# Reading the surface of a HicB antitoxin with a minibinder

Let's begin with a phenylalanine, an aromatic ring on a helix that also carries acidic side chains. It belongs to our target, a HicB family antitoxin from a toxin-antitoxin system in Pseudomonadota.

Here is the target: MSSMNYKGYTARIEFDEGDGIFWGKVLGLPATTSISFEGDTVAKLTRDFHNAVDFYITDCAQSGKEPLKPASGKLMLRVGPEVHSAALIAAQAHGVSLNQWAAKVLQEAALV

And here is our starting minibinder, 73 residues long: SEAKVRATLQLLARKLVRLMEASEREYSEEEMYSYFSFIIRRLLSAGEIDEDEFEGMMRILEERGARHVLALQ

That ring is target Phe55, and the binder's second helix lies against it. The first helix faces the target's strands, around Trp23 and Glu38. However plausible they look, all the structures and binding effects here are computed predictions, not measurements. We compare each design with its parent, the best design up to that point.

## Design 1: K15L

K15L presumably makes the binder far inferior to its parent at binding the target. In the parent, Lys15 on helix 1 lies against target Glu38 and forms a salt bridge with it. Leucine has no charge to offer, which may be why the variant has no reliable bound pose. We keep the starting design.

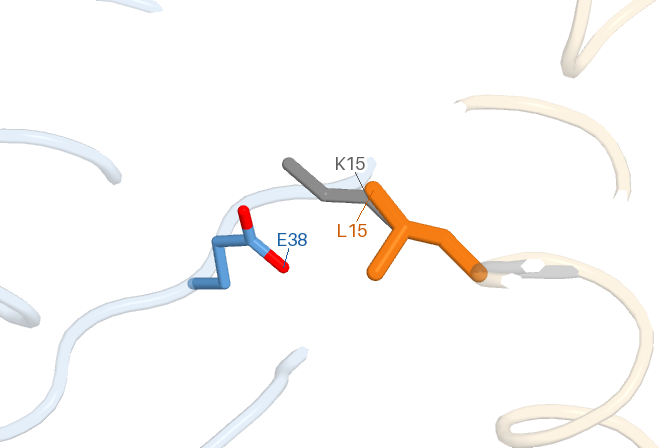
K15L laid onto the parent's pose, with the old side chain in gray, the new one in orange and target Glu38 in blue. These views use one predicted model apiece and draw its polar contacts as dashes; the text follows the consensus of the predictions, so the two can differ.

## Design 2: Y35L

With Y35L, predicted engagement of the target wanes sharply. The binder's Tyr35, on helix 2, only grazes target Ser34 and Ser36, yet the leucine variant cannot be placed with confidence. Such light contacts don't explain so large a loss. Tyrosine stays.

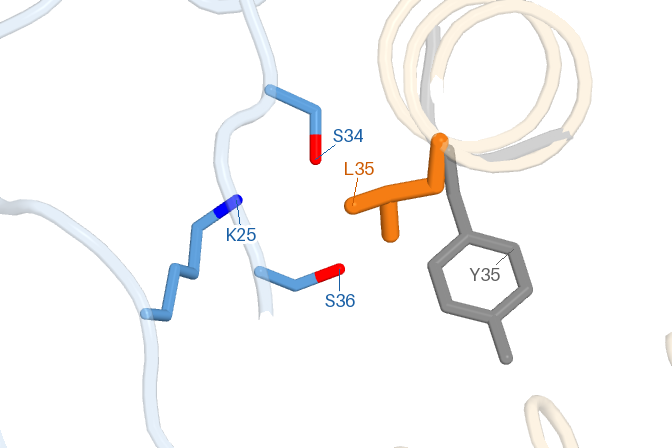
Y35L laid onto the parent's pose, near target Lys25, Ser34 and Ser36.

## Design 3: L19Y

Binding with L19Y is predicted to worsen greatly. Leu19, on the binder's first helix, rests against target Trp23, and with tyrosine there, no convincing complex emerges. Perhaps the longer, rigid side chain doesn't fit beside the tryptophan. The parent stands.

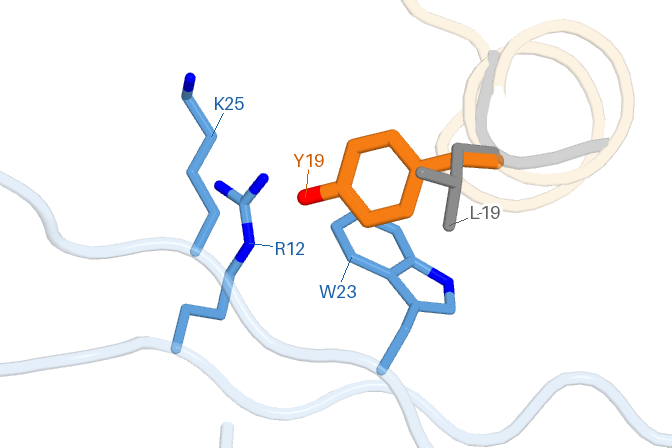
L19Y laid onto the parent's pose, near target Arg12, Trp23 and Lys25.

## Design 4: R42H

A quick look at R42H: it seems to hurt predicted binding badly. From helix 2, the binder's Arg42 stretches across target Ala52 and Phe55 and pairs with Asp48. Histidine is shorter and mostly uncharged, so it probably cannot do both jobs. The variant's pose is uncertain, and we keep arginine.

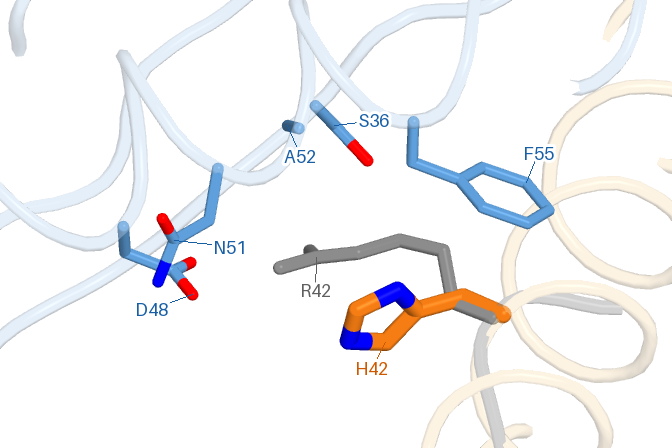
R42H laid onto the parent's pose, with target Asp48, Ala52 and Phe55 among its neighbours.

## Design 5: E31D

Engineered into the parent, E31D is expected to loosen binding. The binder's Glu31, on helix 2, leans on Ala31 in a target loop, while the variant has no dependable pose. Aspartate keeps the charge but is a carbon shorter, which suggests that reach matters here. We leave this edit behind.

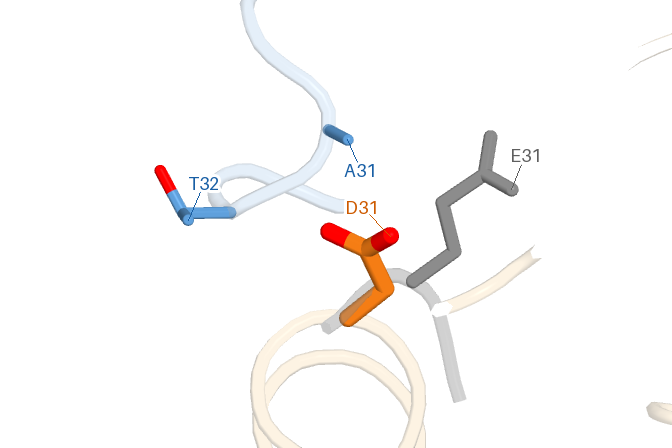
E31D beside target Ala31 and Thr32.

## Design 6: L19I

Next it is L19I whose consequences we follow: predicted binding improves. The binder's Ile19 sits against target Trp23 just as leucine did, and elsewhere binder Arg14 gains a salt bridge to target Asp19. Recall the tyrosine at this position. Shape seems to matter, and a compact side chain that branches near the backbone may seat helix 1 better. This becomes our parent.

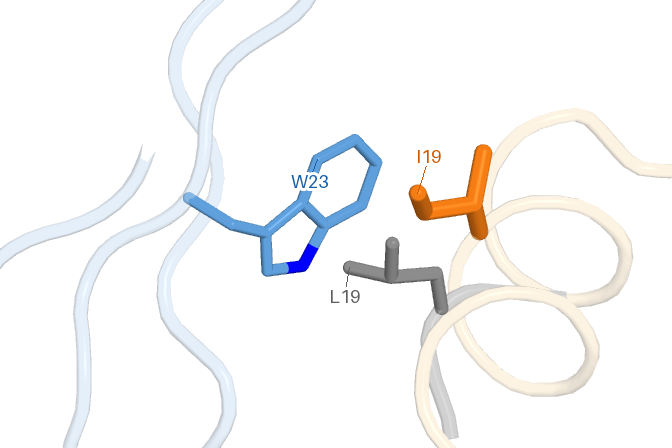
L19I beside target Trp23.

## Design 7: E30L

As far as binding goes, E30L presumably leaves the design far below its parent. Glu30, on the binder's second helix, touches Thr32 in the target loop, and with leucine the complex is no longer well defined. A polar residue may suit this edge, though that contact hardly accounts for the size of the drop. Glutamate stays.

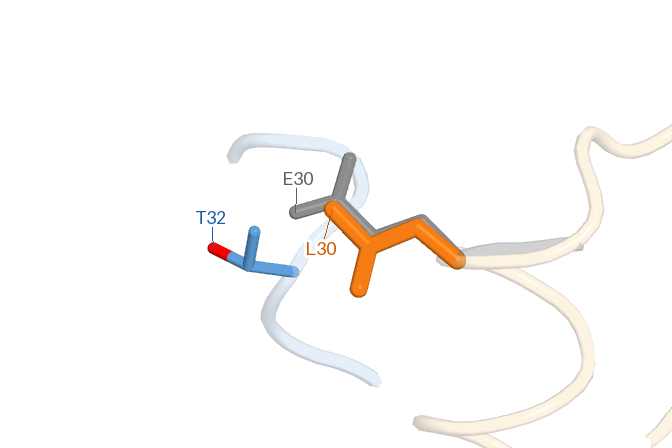
E30L laid onto the parent's pose, beside target Thr32.

## Design 8: F38Y

Modelled engagement by the F38Y variant falls steeply. The binder's Phe38, on helix 2, nestles among target Ser34, Ile35, Ala52, Phe55 and Tyr56. Tyrosine keeps the packing with Ile35 and Phe55 only, and hydrogen-bonds to the backbone of Ala52.

Meanwhile, binder Arg42 gains a hydrogen bond to the backbone of target Ser36, and binder Ser34 loses its bond to that of target Ala31. The added hydroxyl probably disturbs a close fit more than the new bonds can repay. We keep phenylalanine.

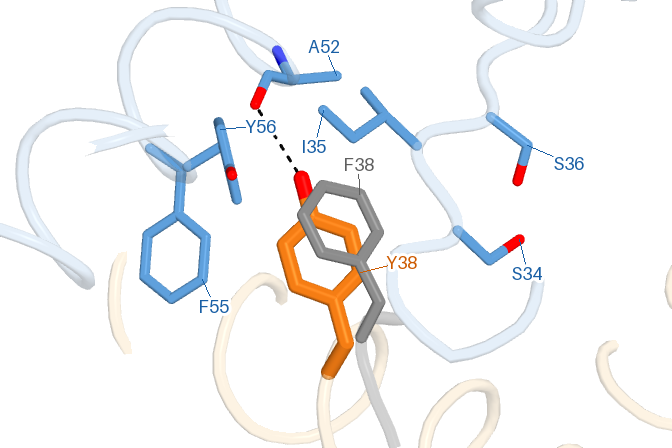
F38Y among target Ser34, Ile35, Ser36, Ala52, Phe55 and Tyr56.

## Design 9: K15L and I39E

Binding with K15L and I39E together is predicted to improve greatly. Binder position 15 gives up its salt bridge to target Glu38 and settles against Trp23. On helix 2, where Ile39 had no lasting contact, the new Glu39 hydrogen-bonds to target Ser36.

The neighbours adjust too. Binder Arg14 pairs with target Asp16, while binder Arg18 meets Trp23 and takes up a salt bridge to Glu38. In exchange, binder Ser34 loses its hydrogen bonds to the target loop's backbone, and binder Phe38 leaves target Ser34.

Remember that K15L alone fared very poorly. Here it has both Glu39 and Ile19 for company, so its effect appears to depend on context, and we cannot credit either new edit alone. Both go forward in the new parent.

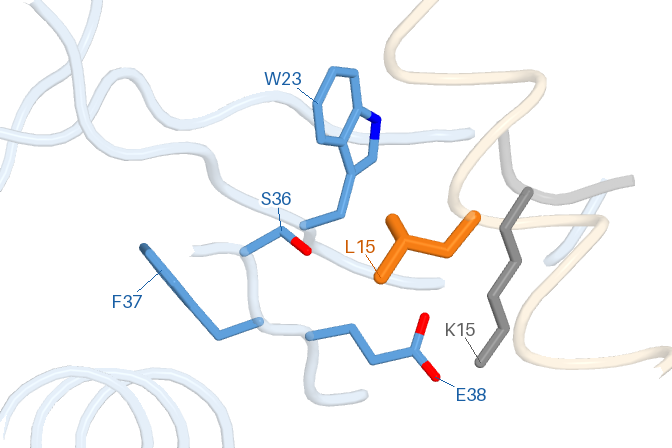
K15L with target Trp23, Ser36, Phe37 and Glu38.

## Design 10: R42A

Briefly, R42A: it seems to do great harm to computed binding. By now the binder's Arg42 hydrogen-bonds to target Asn51 and the backbone of Ser36, besides pairing with Asp48 and covering Ala52 and Phe55. Alanine's methyl group can replace little of that, which likely explains why no trustworthy pose appears. Arginine stays.

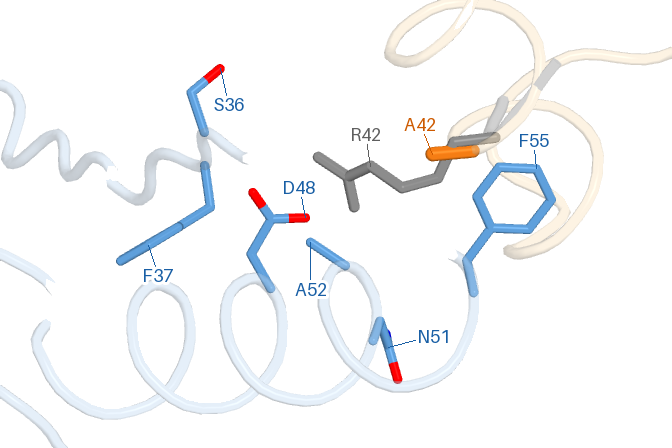
R42A with target Ser36, Phe37, Asp48, Asn51, Ala52 and Phe55.

## Design 11: S34T

Built into the parent, S34T is predicted to loosen binding severely. The binder's Ser34, on helix 2, fits against target Thr32, whereas threonine only brushes it. Binder Glu31 also parts from target Ala31, and binder Arg14 loses its salt bridge to target Asp16. The extra methyl may nudge the whole binder out of position, so we keep serine.

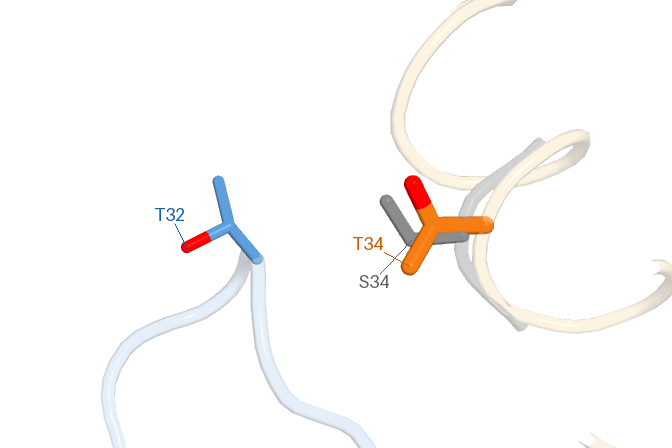
S34T beside target Thr32.

## Design 12: R18N

Now it is R18N whose turn has come: predicted binding worsens greatly. Arg18, on the binder's first helix, lies against target Asp16 and Trp23 and forms salt bridges with Asp16, Asp19 and Glu38. Asparagine still touches Trp23 and hydrogen-bonds to Asp16, but those bridges vanish, as does the one from binder Arg14 to Asp16. This acidic patch appears to want a long, positive side chain. The parent stands.

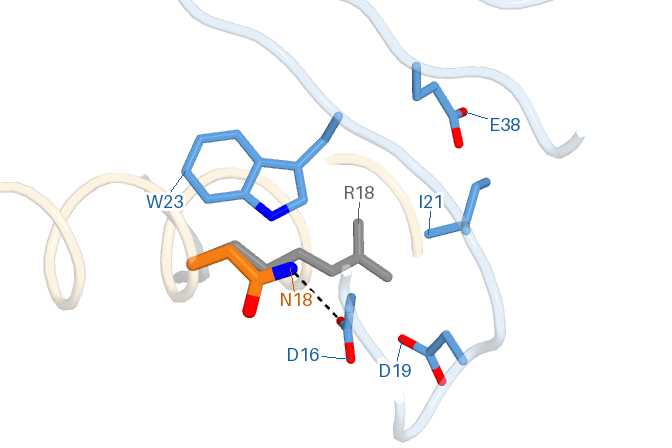
R18N among target Asp16, Asp19, Ile21, Trp23 and Glu38.

## Design 13: L11R

L11R presumably makes the binder superior to its parent at binding the target. Leu11, on the binder's first helix, has no consistent partner across the interface. Arginine reaches target Glu38, lies along it and forms a salt bridge. The gain plausibly comes from bringing more positive charge to the acidic strands, from a position that had no contact to lose. This is our new parent.

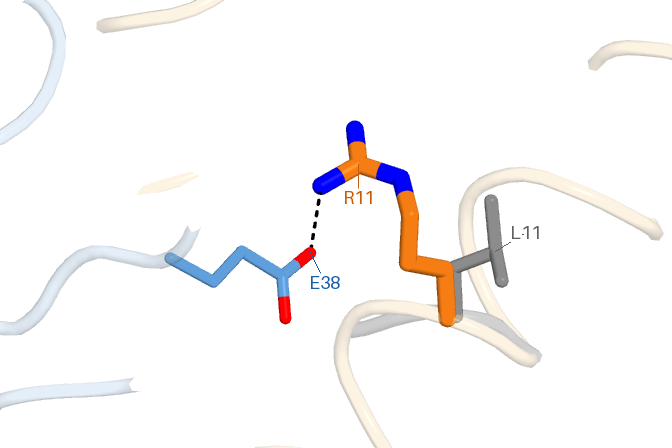
L11R beside target Glu38.

## Design 14: F38M and R42V

With F38M and R42V, predicted engagement wanes dramatically. The binder's Met38 retains phenylalanine's contacts with target Phe55 and Tyr56. Its Val42 still touches target Ala52 and Phe55, but loses the salt bridge to Asp48 and the hydrogen bonds to Asn51 and the Ser36 backbone. You might suspect the valine, but methionine is never tried alone, so we cannot divide the blame. Neither edit is kept.

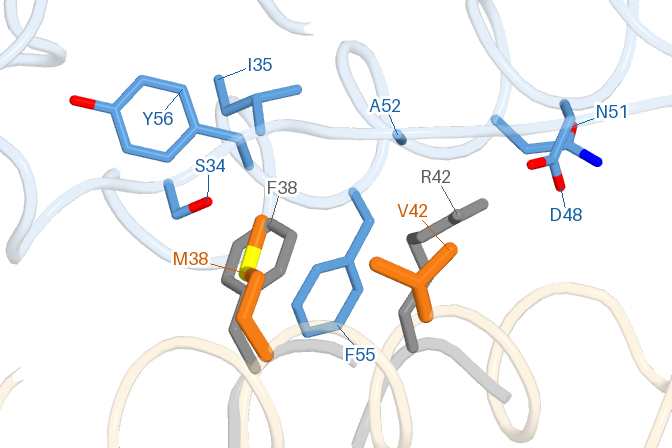
R42V and F38M with target residues including Asp48, Asn51, Ala52, Phe55 and Tyr56.

## Design 15: R41N

Binding with R41N is expected to worsen. The binder's Arg41, on helix 2, rests on target Phe55 and pairs with Asp59. Asparagine keeps the ring contact and drops the salt bridge, the likely source of the loss. The penalty is milder than those next door at position 42, but we keep arginine.

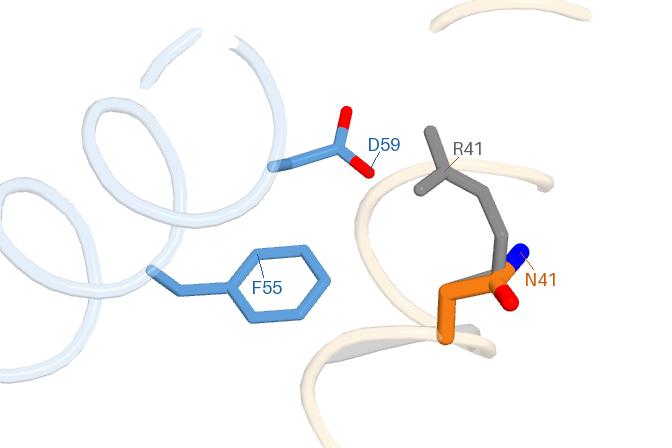
R41N beside target Phe55 and Asp59.

## Design 16: R42T

A quick pass on R42T: it seems to cost a great deal of predicted binding. The binder's Thr42 preserves contact with target Ala52 and Phe55, while arginine's polar links to Ser36, Asp48 and Asn51 disappear. With no second edit to cloud the comparison, we can infer that touching this target helix is not enough. The parent is unchanged.

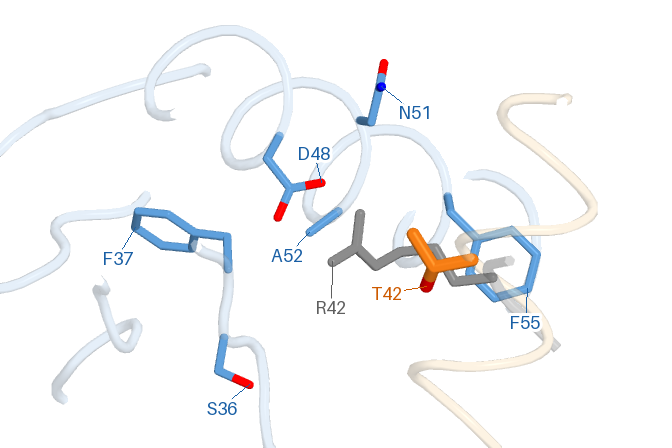
R42T with target Ser36, Phe37, Asp48, Asn51, Ala52 and Phe55.

## Design 17: R11L and R18Q

Introduced into the parent together, R11L and R18Q greatly loosen modelled binding. Back as leucine, binder position 11 lets go of target Glu38. The binder's Gln18 still lies against target Asp16 and Trp23 but makes none of arginine's salt bridges.

Binder Ser34 regains a hydrogen bond to the backbone of target Thr32, and binder Phe38 picks up target Ile35, apparently without compensating. Design 13 suggests that the reversal costs something, and design 12 suggests that losing the charge at 18 adds to it. We keep both arginines.

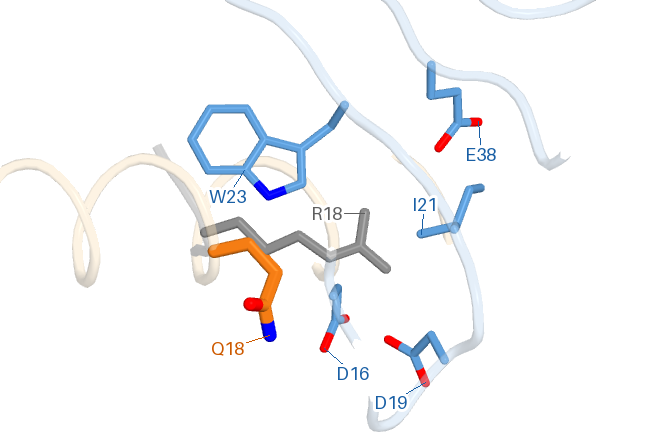
R18Q among target Asp16, Asp19, Ile21, Trp23 and Glu38.

## What this target wants

Our best overall is design 13, which carries L11R, K15L, L19I and I39E. Its modelled interface is well defined, and it is predicted to bind far better than the start.

Here is its sequence: SEAKVRATLQRLARLLVRIMEASEREYSEEEMYSYFSFEIRRLLSAGEIDEDEFEGMMRILEERGARHVLALQ

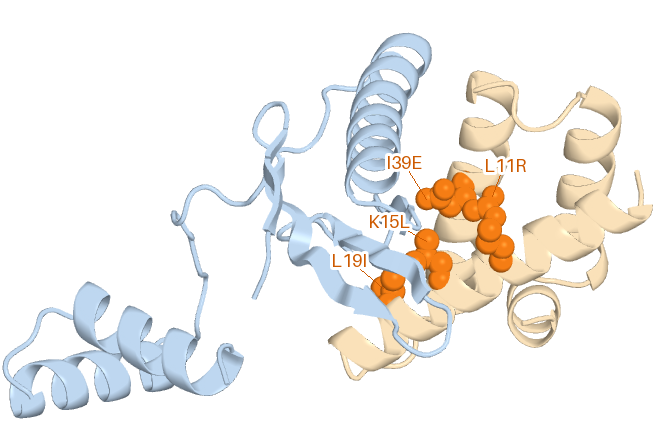
The whole final complex, with the target in pale blue, the binder in pale orange and the side chains that differ from the start as orange spheres.

So what should you take away? On the binder's first helix, the predictions favor long positive side chains alongside a compact hydrophobic patch. Arg11, Arg14 and Arg18 between them meet target Asp16, Asp19 and Glu38, while binder Leu15, Ile19 and Ala22 gather around target Trp23. Leucine at 15 is favored only in the company of Ile19 and Glu39.

On the second helix, they favor Phe38 against target Phe55 and Tyr56, and arginines at 41 and 42 that lie on Phe55 while reaching target Asp59 and Asp48, respectively. Binder Glu39 supplies a hydrogen bond to target Ser36. At the target's Ala31 and Thr32 loop, the preference is for a full-length glutamate at binder position 31 and a small serine at 34.

The predictions argue against trading the arginines at 11, 18, 41 or 42 for shorter, neutral residues, even where the packing survives. They also disfavor extra bulk at 19, 34 or 38, and leucine in place of binder Glu30 or Tyr35, modest as their contacts look. Above all, they favor a binder that covers the target's aromatic rings and pairs with the acidic residues beside them.